# Fitting a Minibinder to an HNH Endonuclease

This site on an HNH endonuclease mixes aromatic and aliphatic side chains with charged groups and exposed loop backbone. A binder must cover the greasy surfaces while offering partners to the polar atoms it takes away from water.

Target sequence, possibly one domain of the protein: MTAPTGLPLPDPGSLTWDQAAGRACVWCGQLLTTGTVRVGVVRDRLGVHVLDSEVWTGPCCAKVPTSGR

Starting minibinder, 86 residues: SNYIKEELEELLEILKEGFKKVPEESKEEGRKIAKALEDYINGEGVSLDEVIESLEDFIRGNPPEDVKDIMKVAKALMNIRDELQN

The two are predicted to dock like this:
């Protein structure tokens, strides 16, 4: 599974609790404070239960344009 | 409804199987959490929020690869909790 930004999305089983909740960067695991960017959805399932996680990143892994505002 | 109780019982079984895969030093805590979920299902003792909180603490105290199934159960329980609040 690949991310819209070109970085691959991790397997759902490798995410920490904070990554799965959108509180930490999906790739590096750094807790997110400012400059957060929605990456997409990591799909997962347990039987009939849909366990998709909306995942986020920040300045650690996303090149957010902040110059020339 | 009894569909929600049946879903909870299914999740309890998955949770018990998931706790067999955690490190030995964490298995007793896992058994206590599974007992708490069983008690909730039977209308005895703790709330669903308390069970979920215990699972969150357990998950944070263990490597993600050891608690994959536990995380899935926790997410499913959160979905059920959200359904029950309507």
């Amino acid at each position: 599974m690949t991310a819209p930004t070109g970085l691959p999305l991790p397997d759902p089983g490798s995410l920490t609790w904070d990554q799965a909740a959108g509180r930490a960067c999906v790739w590096c695991g750094q807790l997110l404070t400012t400059g957060t960017v929605r990456v997409g959805v990591v799909r997962d399932r347990l039987g009939v239960h849909v366990l998709d996680s909306e995942v986020w990143t920040g300045p650690c892994c996303a090149k957010v344009p902040t110059s020339g505002r | 409804s009894n569909y929600i109780k049946e879903e909870l019982e299914e999740l309890l079984e998955i949770l018990k199987e998931g706790f067999k895969k955690v490190p030995e030093e964490s298995k007793e805590e896992g058994r206590k959490i599974a007992k708490a979920l069983e008690d909730y299902i039977n209308g005895e003792g703790v709330s669903l929020d308390e069970v979920i909180e215990s699972l969150e603490d357990f998950i944070r105290g263990n490597p993600p690869e050891d608690v994959k199934d536990i995380m899935k159960v926790a997410k499913a329980l959160m979905n059920i909790r959200d359904e029950l609040q309507n």

All structures and outcomes here come from computer prediction, with nothing measured in an experiment. Each mutant is made from the current lead, initially the starting design, and compared with it. Replacements are always in the binder, and target residues are identified as such.

## 1. E7H

Problem: Glu7, in helix 1, rests against target His49. What does E7H do?

Solution: The mutant ranks about level and is not kept. His7 touches the same histidine, suggesting that this contact does not need a negative charge.

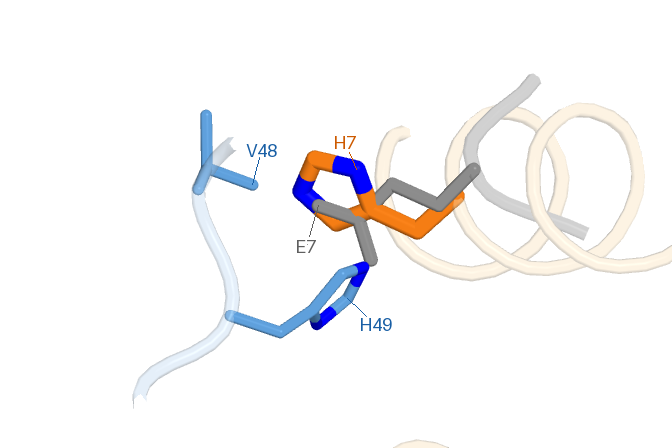
E7H beside target Val48 and His49, with the old side chain gray, the new one orange and target residues blue. Here and below, any dashes link polar atoms that lie close in one sampled model; a bond that most other predictions lack is treated as absent in the text.

## 2. I59L

Problem: Ile59, in helix 3, lies against target Trp17. How does I59L fare?

Solution: The ranking is essentially unchanged, so Ile59 stays. Leucine also meets the ring, and its similar size and greasiness probably make it an even trade.

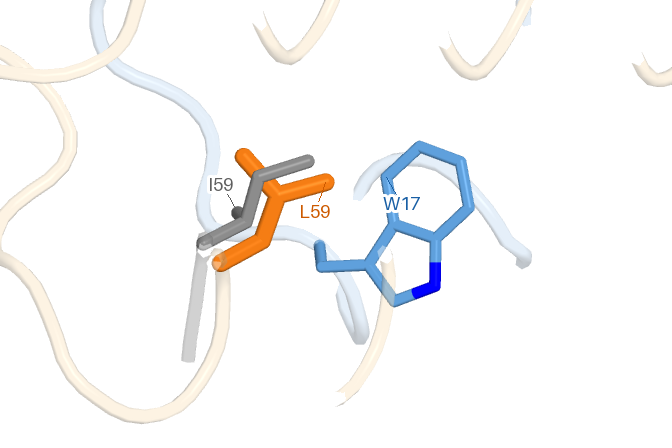
I59L next to target Trp17.

## 3. I59R+K72G+K75N

Problem: Ile59 touches target Trp17. In helix 4, Lys72 forms a salt bridge with target Asp44 and lies along target Leu46 and Leu51, while Lys75 contacts target Trp17 and Leu51 and hydrogen-bonds to target Ser53. What follows from I59R+K72G+K75N?

Solution: It ranks far lower and is dropped. No reliable bound arrangement emerges. Shortening both lysines plausibly removes packing and polar bonds, and glycine may weaken the helix, but the effects cannot be separated.

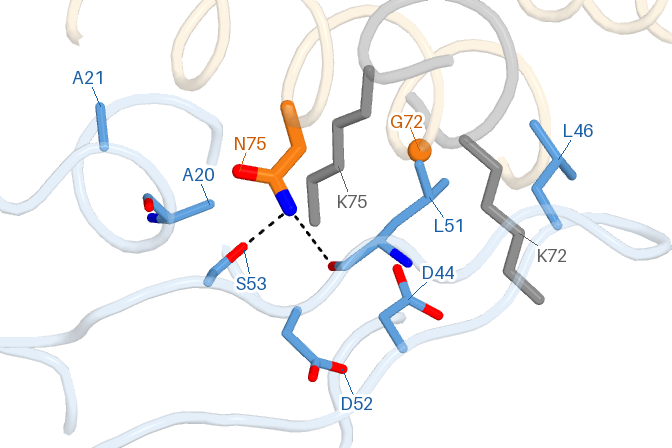
K75N and K72G with target residues including Asp44, Leu46, Leu51 and Ser53.

## 4. M71K

Problem: Met71, in helix 4, leans on target Trp17. Where does M71K rank?

Solution: It comes out ahead in the prediction and becomes the current lead. Lys71 still touches the ring and adds hydrogen bonds to the backbone of target Gly13 and Leu15. Binder Arg60 also gains contact with target Trp17. Lysine probably suits this spot because its carbon chain stands in for methionine while its amino group reaches backbone carbonyls.

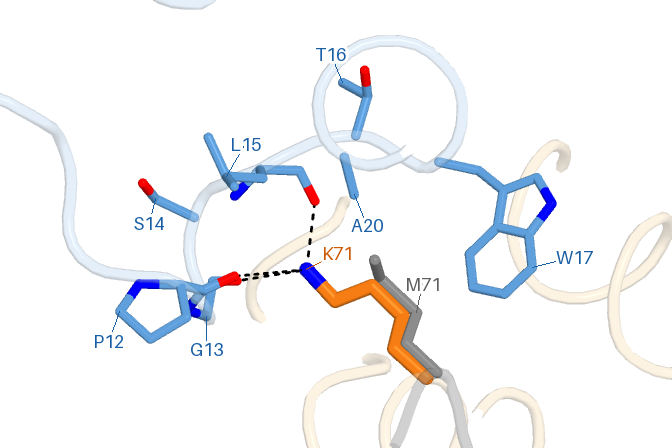
M71K beside the target stretch from Pro12 to Trp17, along with Ala20.

## 5. I59F

Problem: Ile59 offers target Trp17 an aliphatic surface. What happens when I59F makes it aromatic?

Solution: The mutant ranks lower, and isoleucine remains. Phe59 contacts target Trp17, but binder Arg60 no longer does. Since leucine is tolerated, the larger ring may be crowding its neighbor away.

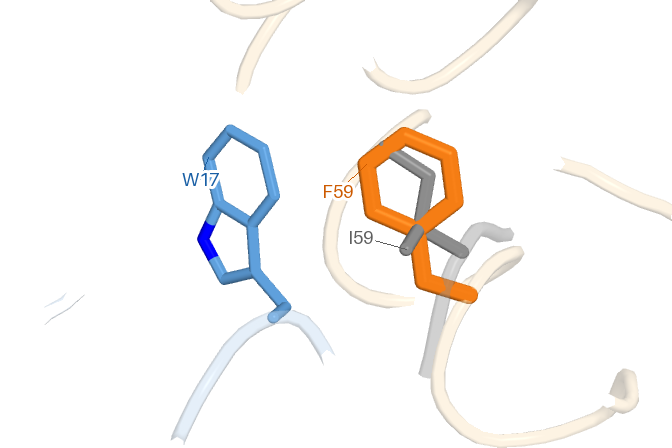
I59F next to target Trp17.

## 6. K68R

Problem: Lys68, in helix 4, sits against target Gly13. Does K68R, which keeps the charge, matter?

Solution: It ranks higher and is carried forward. Arg68 retains the glycine contact and forms a salt bridge with target Asp11, probably thanks to its longer reach and broad guanidinium group. This apparently outweighs a new approach of binder Glu65 to the same, like-charged aspartate.

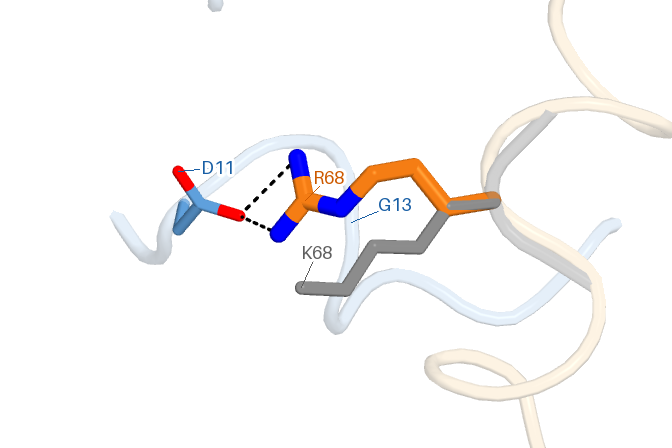
K68R with target Asp11 and Gly13.

## 7. K72M

Problem: Lys72 pairs with target Asp44 and covers target Leu46 and Leu51. What is the effect of K72M?

Solution: The prediction puts it far behind, so Lys72 stays. Methionine keeps both leucine contacts but loses the salt bridge, suggesting that packing alone is insufficient here. Elsewhere, binder Lys71 loses a hydrogen bond that it makes in the current lead to the backbone of target Pro12, and binder Glu65 leaves target Ser14 and Asp11.

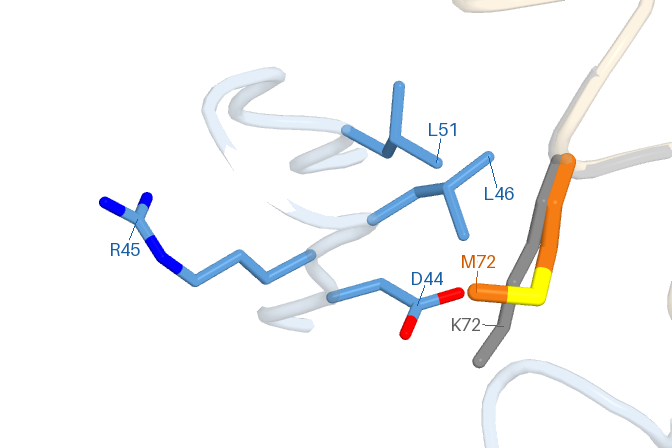
K72M among target Asp44, Arg45, Leu46 and Leu51.

## 8. K75V

Problem: In the current lead, Lys75 lies against target Trp17 and Leu51 and hydrogen-bonds to target Ser53 and the Leu51 backbone. How does K75V compare?

Solution: It ranks far lower and is discarded. The model cannot place the binder with confidence. Valine is short, has no polar tip and is poorly suited to helices, so it probably cannot do lysine's combined job of packing and bonding.

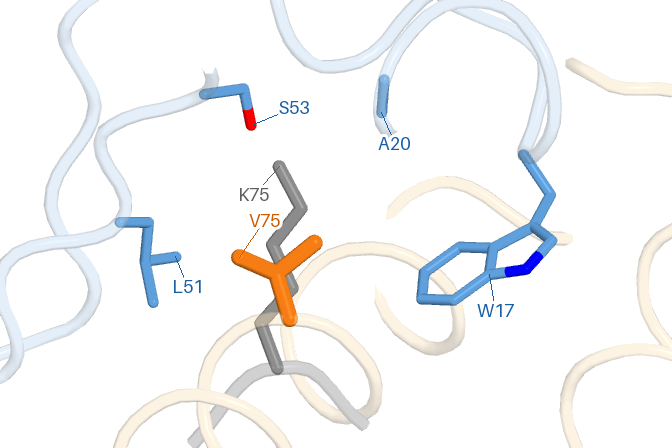
K75V with target Trp17, Ala20, Leu51 and Ser53.

## 9. K72I+K75L+N79L

Problem: Along helix 4, Lys72 pairs with target Asp44, Lys75 bonds to target Leu51 and Ser53, and Asn79 bonds to the backbone of target Val50. What does K72I+K75L+N79L yield?

Solution: This mutant comes out far behind and is not kept. Its position on the target is uncertain. None of the new side chains can form hydrogen bonds, a likely cost that cannot be assigned to any single one.

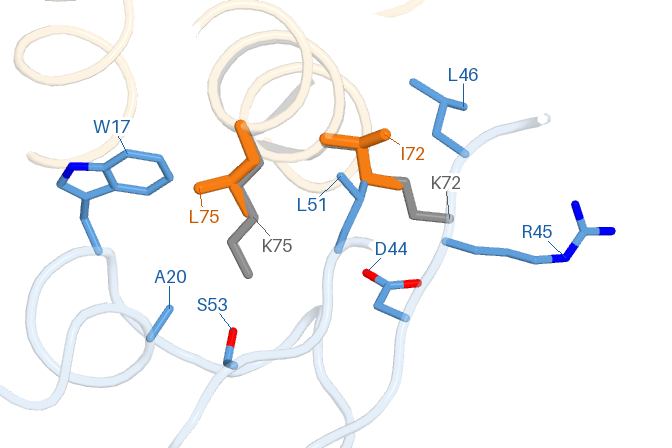
K75L and K72I, overlaid on the current lead's pose, near target Trp17, Asp44, Leu51 and Ser53.

## 10. E7S+R68Q+A76K

Problem: Glu7 now hydrogen-bonds to target His49, which Ala76 in helix 4 also touches, and Arg68 pairs with target Asp11. How does E7S+R68Q+A76K fare?

Solution: It ranks far lower, leaving the current lead in place. No dependable complex is predicted. Glutamine cannot form the salt bridge, serine has less reach, and lysine may overfill alanine's space; any of these could contribute.

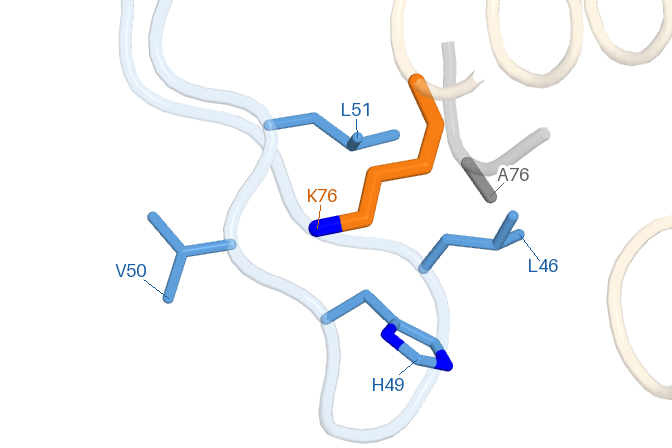
A76K near target Leu46, His49, Val50 and Leu51.

## 11. K75L+A76H+I80S

Problem: Lys75 spans target Trp17, Leu51 and Ser53, while Ala76 and Ile80, on the same helix, touch target His49. What comes of K75L+A76H+I80S?

Solution: The mutant falls far behind and is set aside. The binder finds no convincing placement. Losing Lys75 may be enough, as K75V suggests, although altered packing around target His49 could add to the cost.

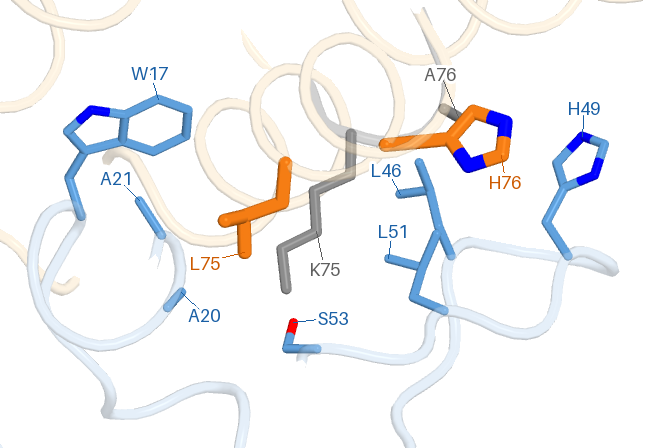
K75L and A76H with target residues including Trp17, His49, Leu51 and Ser53.

## 12. K71I+V73L+K75L

Problem: Lys71 bonds to the backbone of target Pro12, Gly13 and Leu15, and Lys75 to target Leu51 and Ser53. Both touch target Trp17, while Val73 only grazes target Leu46. Where does K71I+V73L+K75L land?

Solution: It ranks far lower, and nothing is carried forward. The modelled arrangement is too uncertain for contacts to be read. Plausibly, purely greasy side chains leave the polar groups around the tryptophan without partners.

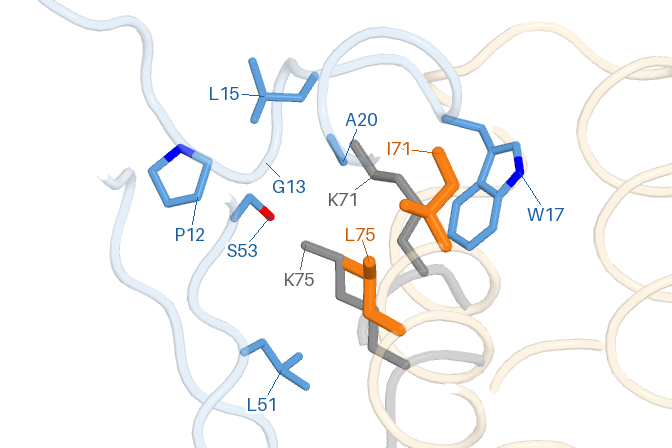
K75L and K71I near target Pro12, Gly13, Leu15, Trp17, Leu51 and Ser53.

## 13. K72Y+M78L+I80Q

Problem: In helix 4, Lys72 pairs with target Asp44, Met78 rests on target Trp17, and Ile80 meets target His49. What does K72Y+M78L+I80Q do?

Solution: It comes out far behind, so the current lead stands. No clear binding mode is predicted. Removing the charge at position 72 is a reasonable suspect given K72M, but the other replacements are not tested alone.

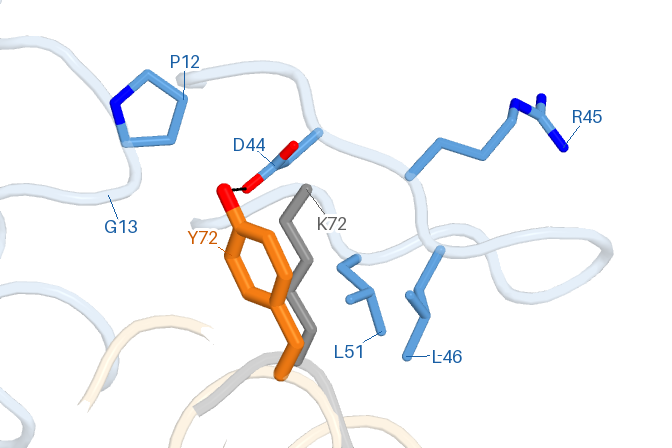
K72Y with target residues including Asp44, Leu46 and Leu51.

## 14. L37F+E44K+N79Q

Problem: Binder Leu37, in helix 2, and binder Glu44, in a loop, make no lasting target contact. Asn79 bonds to the backbone of target Val50. How does L37F+E44K+N79Q rank?

Solution: It ranks higher, and all three replacements enter the current lead. Gln79 keeps the backbone bond and adds a hydrogen bond to target His49, while Phe37 and Lys44 stay out of the interface. Glutamine's extra reach is a plausible explanation, though no mutant isolates it.

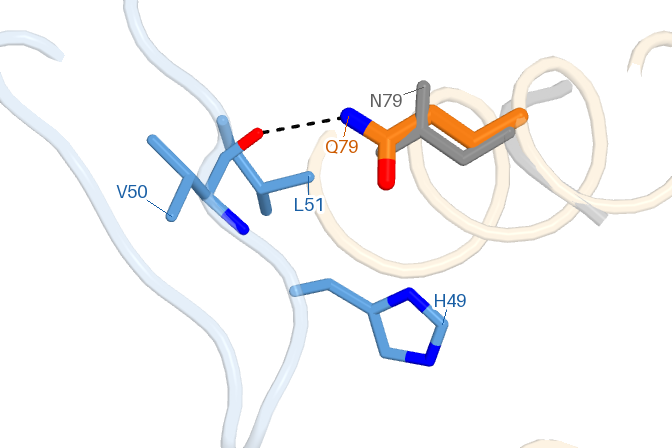
N79Q beside target His49, Val50 and Leu51.

## 15. E7H+Q85N+N86Q

Problem: Glu7 touches and hydrogen-bonds to target His49. Gln85 and Asn86, at the binder's C-terminus, have no consistent target partner. What results from E7H+Q85N+N86Q?

Solution: The mutant comes out ahead and becomes the current lead. His7 makes the same kinds of contact as glutamate, and the terminal residues gain none. The contacts do not explain the gain, and E7H alone is neutral in the starting design.

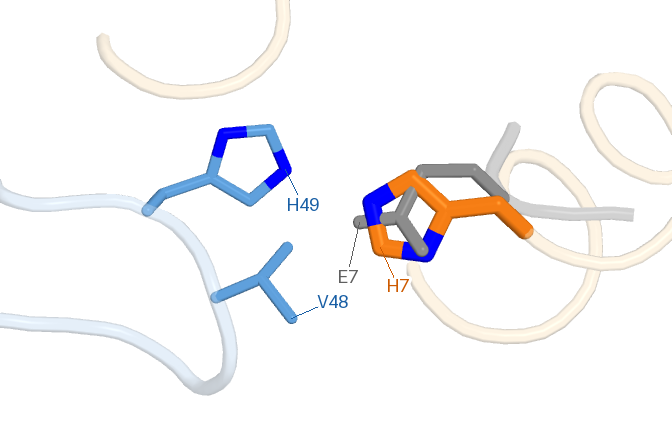
E7H with target Val48 and His49.

## 16. E56M+K72V+V73I

Problem: Glu56, in helix 3, touches and hydrogen-bonds to target Trp17. Lys72 pairs with target Asp44, and Val73 brushes target Leu46. How does E56M+K72V+V73I compare?

Solution: It ranks far lower and is dropped. The prediction settles on no trustworthy complex. The new side chains can supply neither the salt bridge nor glutamate's strong hydrogen-bond acceptor, which may together explain the fall.

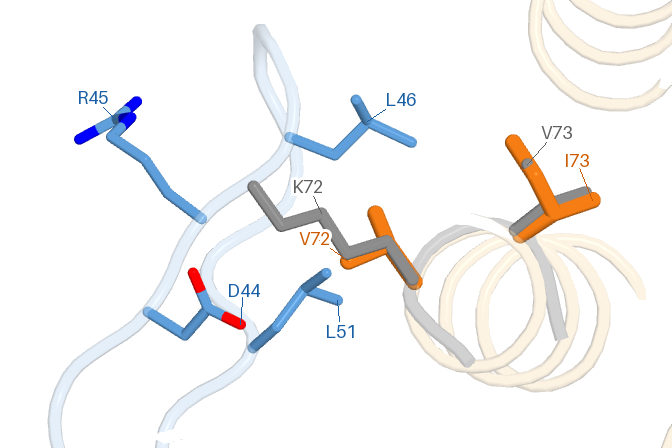
K72V and V73I, overlaid on the current lead's pose, with target Asp44, Arg45, Leu46 and Leu51.

## The resulting design

The best design is mutant 15, which carries E7H+L37F+E44K+K68R+M71K+N79Q+Q85N+N86Q. It ranks far higher than the start, and its interface is predicted with confidence.

Final sequence: SNYIKEHLEELLEILKEGFKKVPEESKEEGRKIAKAFEDYINGKGVSLDEVIESLEDFIRGNPPEDVRDIKKVAKALMQIRDELNQ

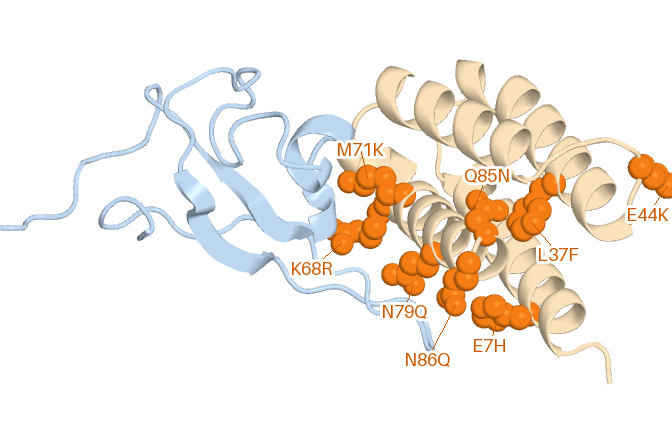
The final complex, with the target pale blue, the binder pale orange and side chains that differ from the start as orange spheres.

## What this target wants

The predictions favor an interface carried by helix 4, with long side chains that pack along their length and end in a positive charge. Single replacements support Arg68 for target Asp11, Lys71 for the backbone around target Gly13, Lys72 for target Asp44, and Lys75 for target Trp17, Leu51 and Ser53.

Binder Glu56, Ile59, Arg60, Ala74 and Met78 help surround target Trp17, with isoleucine or leucine favored at position 59. Binder His7, Ala76, Gln79 and Ile80 meet target His49 through packing and hydrogen bonds, although their individual value is less certain.

The predictions disfavor phenylalanine at position 59 and, above all, uncharged replacements for Lys72 or Lys75: every mutant lacking either lysine ranks far lower.